# Fitting a nanobody to AmmeMemoRadiSam system protein A

A surface that mixes oily side chains with charged ones poses a chemical problem: a binder must cover the nonpolar patches without leaving nearby charges stranded from water. This site on bacterial AmmeMemoRadiSam system protein A is such a surface, and the binder is a 124-residue nanobody. All structures and binding outcomes here are computed, not measured.

Target sequence: MNYSKAEKELLLRLARSTIEAHLKGQTPPDPPDPPPALSEPRGVFVSLHRQGRLRGCIGYLEPIKPLLAAVQEMAAAAAFRDPRFPPVRPEELADLHLEISVLSPMQRIFKVEEIEVGKHGLYIERGLARGLLLPQVATQYGWDRLTFLEQTCLKAGMPPDAWKDPDTRIYVFTAEVFTDEPEKPESLTQEPKAP

Starting nanobody: EVQLVESGGGLVRAGGSLRLSCAASLRGYTFDTALVGWFRQDPGKEREFVAAIRWINGYTSYPDSVKGRFTISKDNARNAVYLQMNNLKPEDTAVYYCAVSLDFVIGKSPPIYWGQGTQVTVSS

Modelled complex:
């Protein structure tokens, strides 16, 4: 995935306009004649920050709907339905900074050597337990491959050595991350601490 | 809003079969990203994972204790999940719970929603 500057800007404007429309009780906008790449199904997370702190972050892991529609839905979810935060208020809008993370399709791996720190994010599941860490988390904290795996297990609510269990499924993905924030992005898109 | 209702439990002799059903209602959520499954629990013990199915692609998983005897399946039209239990043993006696894990809130494990449970008793 390599989105152009114009495509990234369109997605960021769409996310913001969706939040604005919701606050005004209006129908979210439909972008006219969007670039074809933005109609491809993708997993996506929309992150909101305010005053340098996380304000909301919701996403689809699976590529179940076109990227444009997923961004609209996840922007509204991050602003109004993240259970960790009260709904965004109109007075917050001017201070709100948006980050969009577009995920490649998950690819299952069978050897931990297939993990490339700095390129890959991790998704891990066993039974109904599951956890995900974005690619930038490992580089932000200087983790090697094993630490990245262990931290992803912990994110899923599993023991740090759960990746050794033959019933554990390990997936890699890539993410393209972009923001409307002119300052340094908050380095903690995800917290690496307990799940 | 998430609501799960199990049915199909009961008493069965060892070697027999039983089919559990779970009717799911996900108001405000989609099944497409869901991981749906079954757990079982004896009194005073932790819940034990039994089976899971990933809704979007139908991938299933089982622990060794039930592999080859139990089969999880789904019905998209009815938003239902089934557990076919064959060659039942007294050790399979437990309360069986339907459970679902939905889409992600980044920074935390996705919450698991639970049904009320249905009793399965396997007599010798």
């Amino acid at each position: 995935m390599n989105y152009s500057k114009a495509e990234k800007e369109l997605l960021l404007r769409l996310a913001r306009s969706t939040i604005e429309a919701h606050l005004k009780g209006q129908t979210p906008p439909d972008p006219p004649d969007p670039p074809p790449a933005l109609s491809e199904p993708r997993g996506v997370f929309v992150s909101l920050h305010r005053q340098g702190r996380l304000r909301g972050c919701i996403g689809y892991l699976e590529p179940i709907k076109p990227l444009l529609a997923a961004v609209q839905e996840m922007a509204a979810a991050a602003a109004f339905r993240d259970p960790r935060f009260p709904p965004v208020r109109p007075e917050e809008l001017a201070d709100l900074h948006l980050e969009i993370s577009v995920l490649s399709p998950m690819q299952r791996i069978f050897k931990v050597e297939e993990i490339e720190v700095g390129k890959h994010g991790l998704y891990i599941e066993r039974g109904l337990a599951r956890g995900l860490l974005l690619p930038q988390v490992a580089t932000q904290y200087g983790w090697d491959r094993l630490t990245f795996l262990e931290q992803t297990c912990l994110k899923a609510g599993m023991p740090p050595d759960a990746w050794k269990d033959p019933d554990t499924r390990i997936y890699v993905f890539t993410a393209e991350v972009f923001t409307d924030e002119p300052e340094k992005p908050e380095s903690l898109t995800q917290e690496p601490k307990a799940p | 809003e998430v609501q799960l209702v199990e049915s199909g439990g009961g008493l069965v002799r060892a070697g027999g079969s039983l089919r559990l059903s779970c009717a799911a209602s996900l108001r405000g959520y989609t099944f497409d990203t869901a991981l749906v499954g079954w757990f079982r629990q004896d009194p005073g013990k932790e819940r034990e994972f039994v089976a899971a199915i990933r809704w979007i692609n139908g991938y299933t998983s089982y622990p060794d204790s039930v592999k080859g005897r139990f089969t999880i399946s789904k019905d998209n039209a009815r938003n239902a999940v089934y557990l076919q239990m064959n060659n039942l043993k007294p050790e399979d006696t437990a309360v069986y719970y339907c459970a679902v894990s939905l889409d992600f809130v980044i920074g935390k494990s996705p919450p698991i929603y639970w049904g009320q449970g249905t009793q399965v008793t396997v007599s010798s």

Numbering runs sequentially along each chain rather than by an antibody scheme. Target residues are marked as such, and all others are the nanobody's. Each round modifies the current lead, initially the starting nanobody.

## Round 1: V36L

V36 in CDR1 only grazes target L128. Does V36L raise predicted binding?

It doesn't; binding is essentially flat, and the lead stays. Leucine also just grazes target L128, so its extra carbon probably buries little.

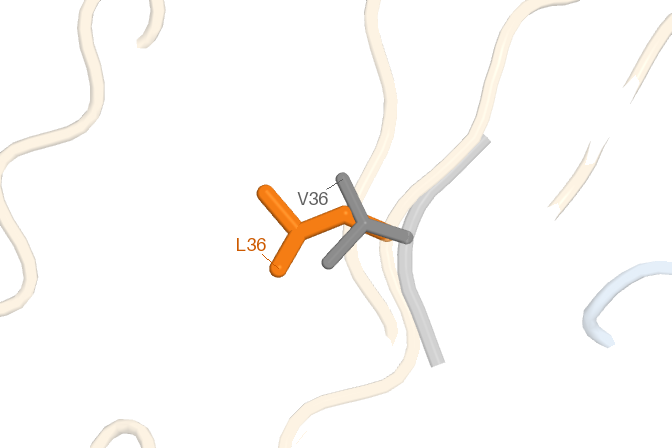
Close-up of V36L, with no target residue near enough to draw; close-ups show old side chains gray, new ones orange and target residues blue. Here and below, any dashes link polar atoms that lie close in one sampled model; a bond that most other predictions lack is treated as absent in the text.

## Round 2: V100Y

V100 in CDR3 brushes target L128. Does V100Y help, hurt or prove neutral?

It is predicted to be neutral and is set aside. Tyrosine finds no consistent partner. Elsewhere, G28's backbone hydrogen-bonds to target R81 and D103 meets target I58, without evident benefit.

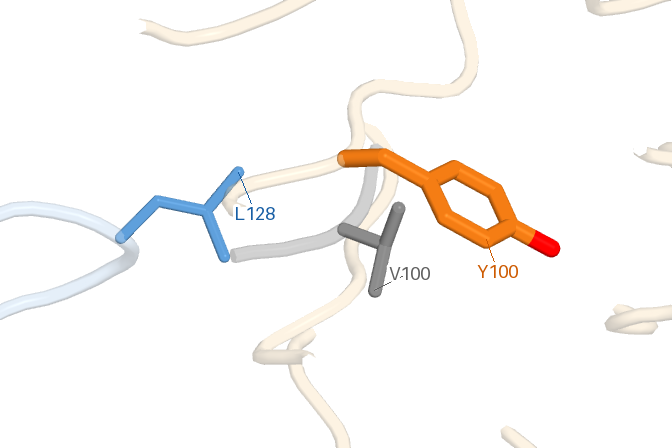
V100Y beside target L128.

## Round 3: T30M+L35E

In CDR1, T30 skims target Y60, while L35 rests against target L128 and R130. Is T30M+L35E likely to strengthen, weaken or preserve binding?

It weakens binding greatly, by this estimate, and is discarded. The model cannot place the variant reliably. Putting a charge against a leucine may be costly, though the methionine could share the blame.

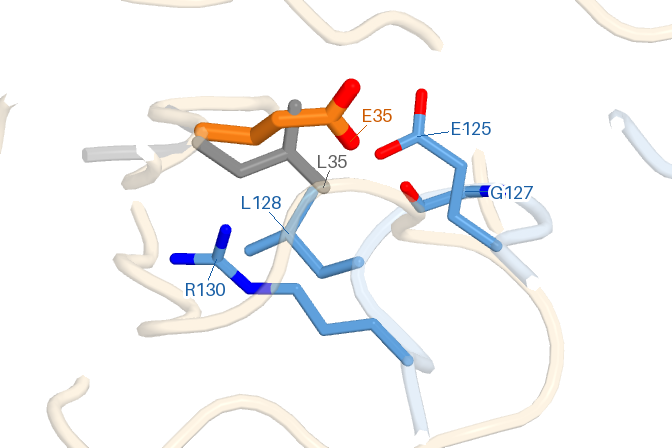
L35E, laid onto the earlier design's pose, near target E125, G127, L128 and R130.

## Round 4: G107D+P110K

In CDR3, G107 lightly touches target R84, K155 and Q190, and P110 lies against target R130. What does G107D+P110K do to affinity?

It leaves predicted affinity about where it was, and the lead stands. Aspartate leans on target R84, while lysine has no settled contact. S101 gains a hydrogen bond to target L128's backbone, but F104 loses target F45 and R130, so gains and losses may cancel.

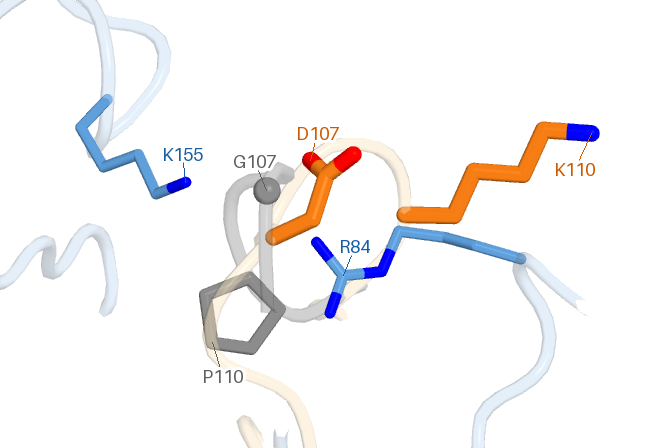
G107D+P110K near target R84 and K155, with the old binder laid onto the new pose.

## Round 5: I56L+F104V

I56 in CDR2 contacts target I64, and F104 in CDR3 nestles among target F45, L61, R130, G131 and L132. Any binding benefit from I56L+F104V?

Neither benefit nor harm is predicted, so the lead is unchanged. Leucine touches target E62 and I64, while valine retains only target L61 and L132. The contacts do not explain why losing the ring is tolerated.

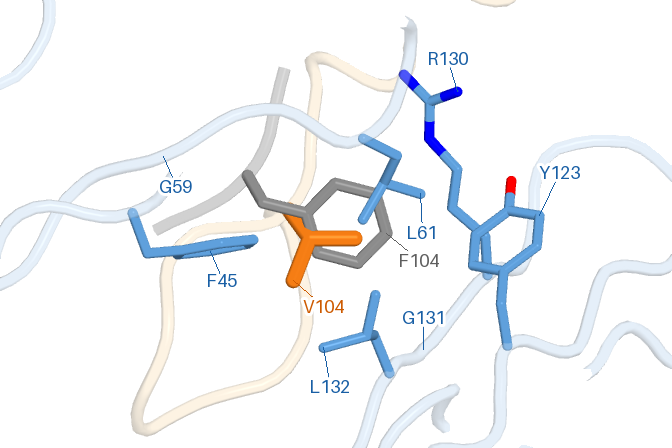
F104V among target F45, L61, R130, G131 and L132.

## Round 6: S101A

S101 in CDR3 hydrogen-bonds to target R130 through both backbone and side chain. Does S101A raise binding?

It doesn't; predicted binding holds level, and serine stays. Alanine keeps the backbone bond and touches target L128, suggesting that the hydroxyl is dispensable in this pose.

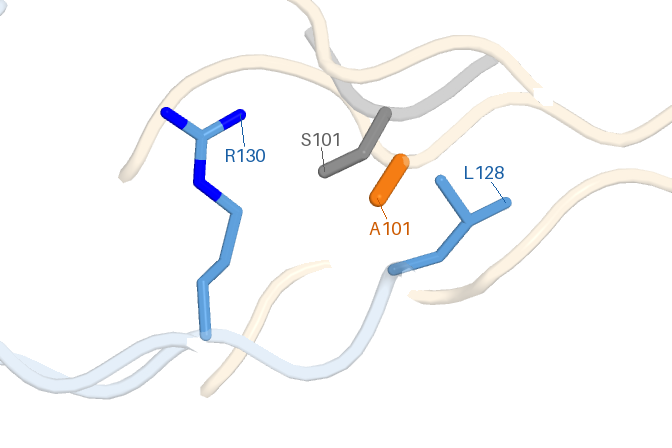
S101A beside target L128 and R130.

## Round 7: V105Y+P110F

In CDR3, V105 contacts target I58, P83 and R84, and P110 sits against target R130. Is V105Y+P110F helpful, harmful or neutral?

It helps in the prediction and becomes the current lead. The pose shifts. Y105 meets target F45 and P195, hydrogen-bonds to target K155, and pairs backbones with target G59. F110 contacts target L61, Y123, R130, G131 and L132, much of the patch F104 occupied at the start. The rings plausibly bury more nonpolar surface, though neither can be credited alone.

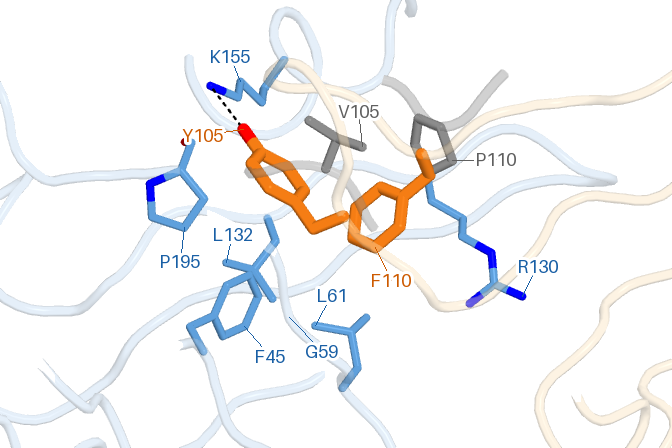
V105Y+P110F with target F45, G59, L61, R130, L132, K155 and P195.

## Round 8: T33Q

T33 in CDR1 now touches target E62 and I64, and its backbone hydrogen-bonds to target R130. Should T33Q strengthen, weaken or preserve binding?

It weakens binding, by this estimate, and is dropped. Glutamine keeps only target I64, and D103 loses hydrogen bonds to the backbone of target L61 and E62. Compact threonine probably lets the loops seat more closely.

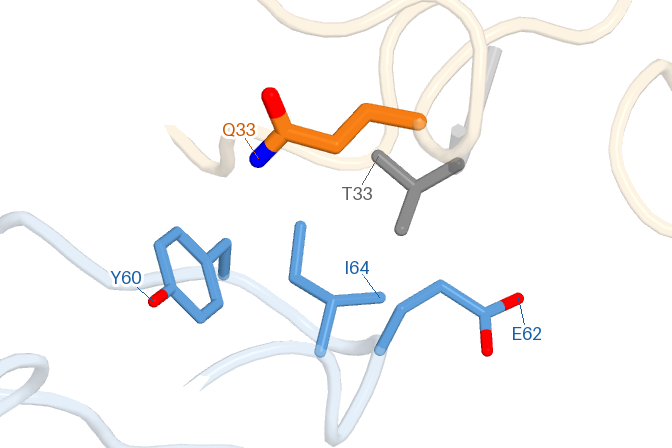
T33Q near target Y60, E62 and I64.

## Round 9: L35R+Y105V

L35 lies against target E125, L128 and R130, while Y105 engages target F45, G59, K155 and P195. What does L35R+Y105V do to affinity?

It reduces predicted affinity, so the lead stays. Arginine forms salt bridges with target E62 and E125, but leaves target L128 and sits near positively charged target R130. Valine keeps target F45 and G59 but loses target K155 and P195. Charge repulsion and the missing ring could each outweigh the new bridges.

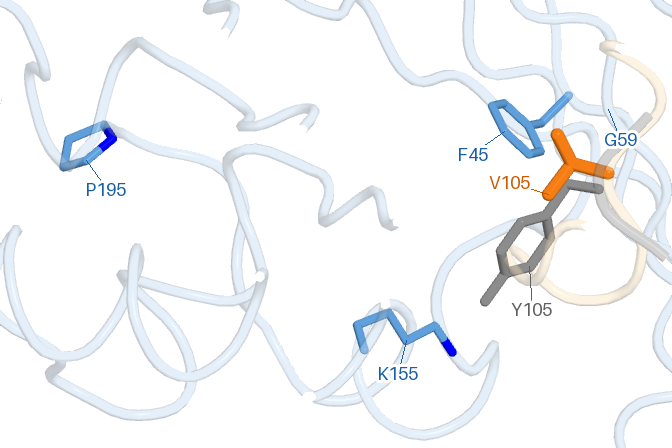
Y105V with target F45, G59, K155 and P195.

## Round 10: S101K+L102I

S101 touches and hydrogen-bonds to target L128 and R130, while L102 only skims that arginine. Any binding benefit from S101K+L102I?

None; the pair is a large predicted liability and is rejected. No dependable bound arrangement emerges. A long, positive lysine may crowd and repel target R130, although isoleucine's effect cannot be separated.

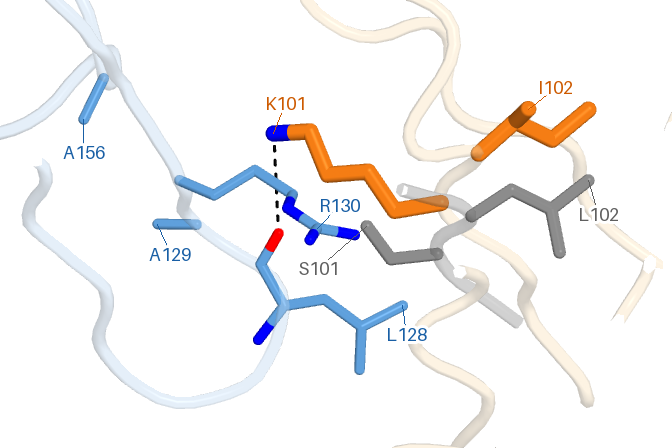
S101K+L102I near target L128, A129, R130 and A156.

## Round 11: D103G

D103 in CDR3 contacts target Y60, L61 and E62, hydrogen-bonds to the backbone of the latter two, and forms a salt bridge with target R130. Does D103G raise binding?

It does in the model, giving a new lead. Glycine merely brushes target G59, Y60, L61 and R130, so the contacts do not explain the gain. Perhaps burying an acid near target E62 costs more than its bonds repay, or glycine lets the loop relax.

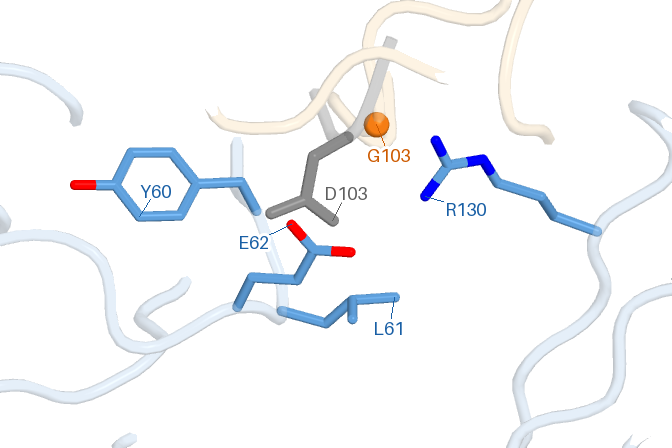
D103G beside target Y60, L61, E62 and R130.

## Round 12: L35F+G37S

L35 rests on target L128 and R130, and G37 grazes the same leucine. Will L35F+G37S help, hurt or be neutral?

It hurts predicted binding badly and is not kept. The model finds no trustworthy placement. Both substitutions add bulk, possibly too much beside target L128. Leucine may suit position 35 in both size and chemistry, though each replacement comes with a second substitution.

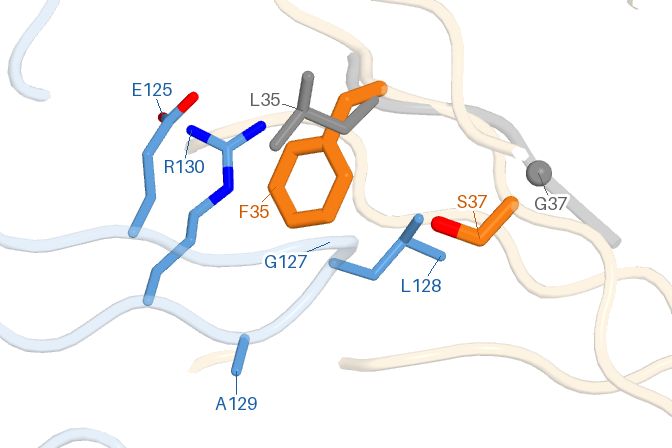
L35F+G37S, laid onto the earlier design's pose, near target E125, G127, L128, A129 and R130.

## Round 13: D32R+S101T

D32 in CDR1 contacts target I64, while S101 touches target L128 and hydrogen-bonds to target R130. Is D32R+S101T expected to strengthen, weaken or preserve binding?

It weakens binding, by this estimate, and the lead holds. Arginine scarcely reaches target I64. Threonine touches target L128 and R130 without the hydrogen bonds, and L35 loses target L128. Since alanine is tolerated earlier, added bulk at 101 seems a likelier problem than the lost side-chain bond, though R32 may contribute.

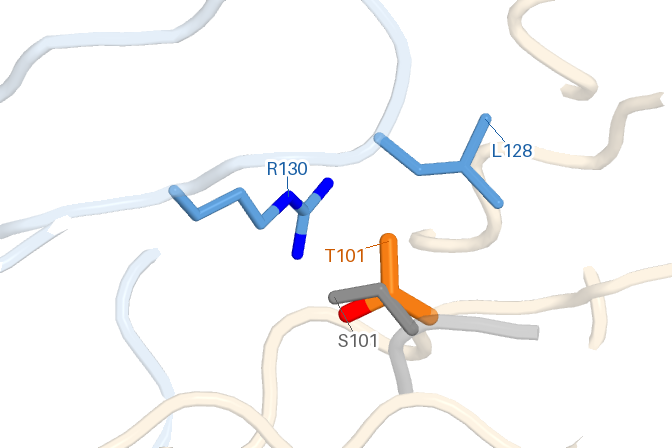
S101T beside target L128 and R130.

## Round 14: R54K

R54 in CDR2 forms salt bridges with target E62 and E125, close to positively charged target R130 and R169. What does R54K do to affinity?

It leaves predicted affinity much the same, and arginine remains. Lysine keeps the bridges and avoids the nearby like charges, suggesting that either positive side chain serves.

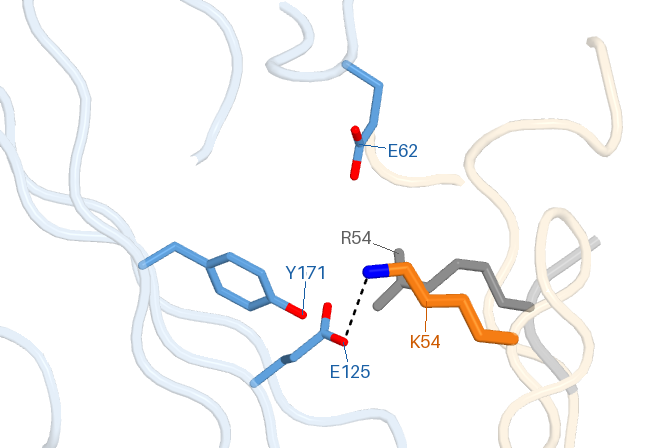
R54K with target E62, E125 and Y171.

## Round 15: A34F+I56F

A34 in CDR1 brushes target R130, and I56 now has no consistent partner. Any binding benefit from A34F+I56F?

None; it is a predicted liability and is left behind. F34 finds no lasting contact. F56 reaches target E62 and I64, but T33 loses target E62, so the added bulk may disturb an existing fit.

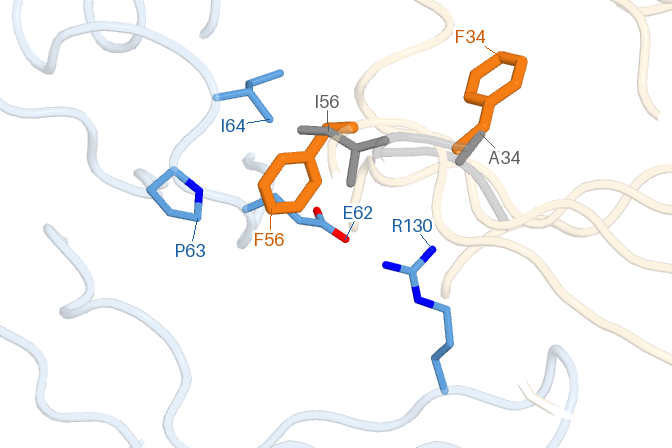
A34F+I56F near target E62, P63, I64 and R130.

## Round 16: F104W+K108G

F104 now lies against target Y60 and M74, while K108 in CDR3 just reaches target K155. Does F104W+K108G raise binding?

It does, by a large predicted margin, and becomes the current lead. Tryptophan spans target I58, Y60, E73 and M74, while glycine grazes target R84 and K155. Y105 gains target C57, and G28 and Y29 engage target R81. A broader ring and the removal of a positive charge near target K155 may both contribute.

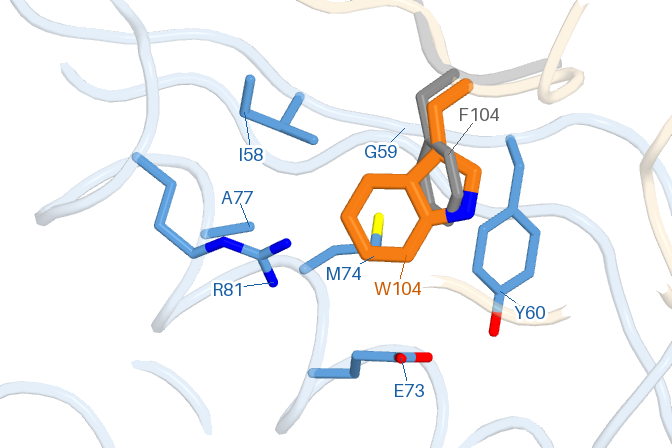
F104W among target I58, G59, Y60, E73, M74, A77 and R81.

## What this target wants

The best design carries D103G+F104W+V105Y+K108G+P110F, all in CDR3. Its interface is confidently modelled, and its predicted binding is far better than the start's.

Final nanobody: EVQLVESGGGLVRAGGSLRLSCAASLRGYTFDTALVGWFRQDPGKEREFVAAIRWINGYTSYPDSVKGRFTISKDNARNAVYLQMNNLKPEDTAVYYCAVSLGWYIGGSFPIYWGQGTQVTVSS

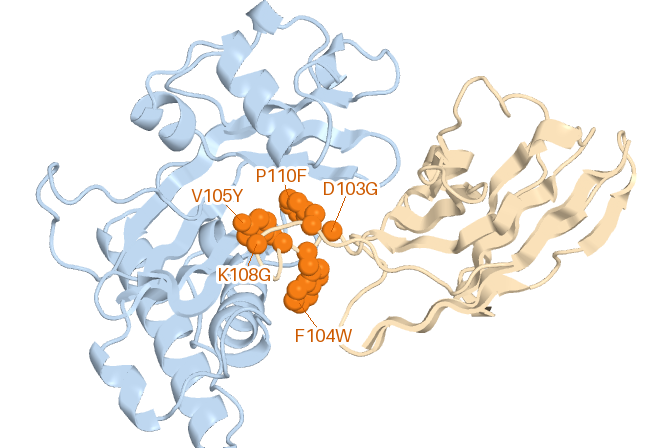
The whole final complex, with the target pale blue, the binder pale orange and side chains that differ from the start as orange spheres.

The predictions favor aromatic side chains in CDR3: W104 against target I58, Y60 and M74, Y105 against target F45 and C57, and F110 against target L61 and L132. Each arrives in a paired substitution, so individual contributions remain uncertain. Glycine is favored over aspartate at 103 and accompanies the gain at 108.

Around target L128 and R130, the modelled interface uses compact T33, leucine at 35 and a small residue at 101, supported by F39 and I112. Position 54 accepts arginine or lysine facing target E125.

The predictions argue against glutamine at 33 and, less certainly because the substitutions are paired, against charge or a ring at 35, bulk at 101, and rings at 34 and 56 together. They also caution against assuming that a salt bridge pays for itself on this surface.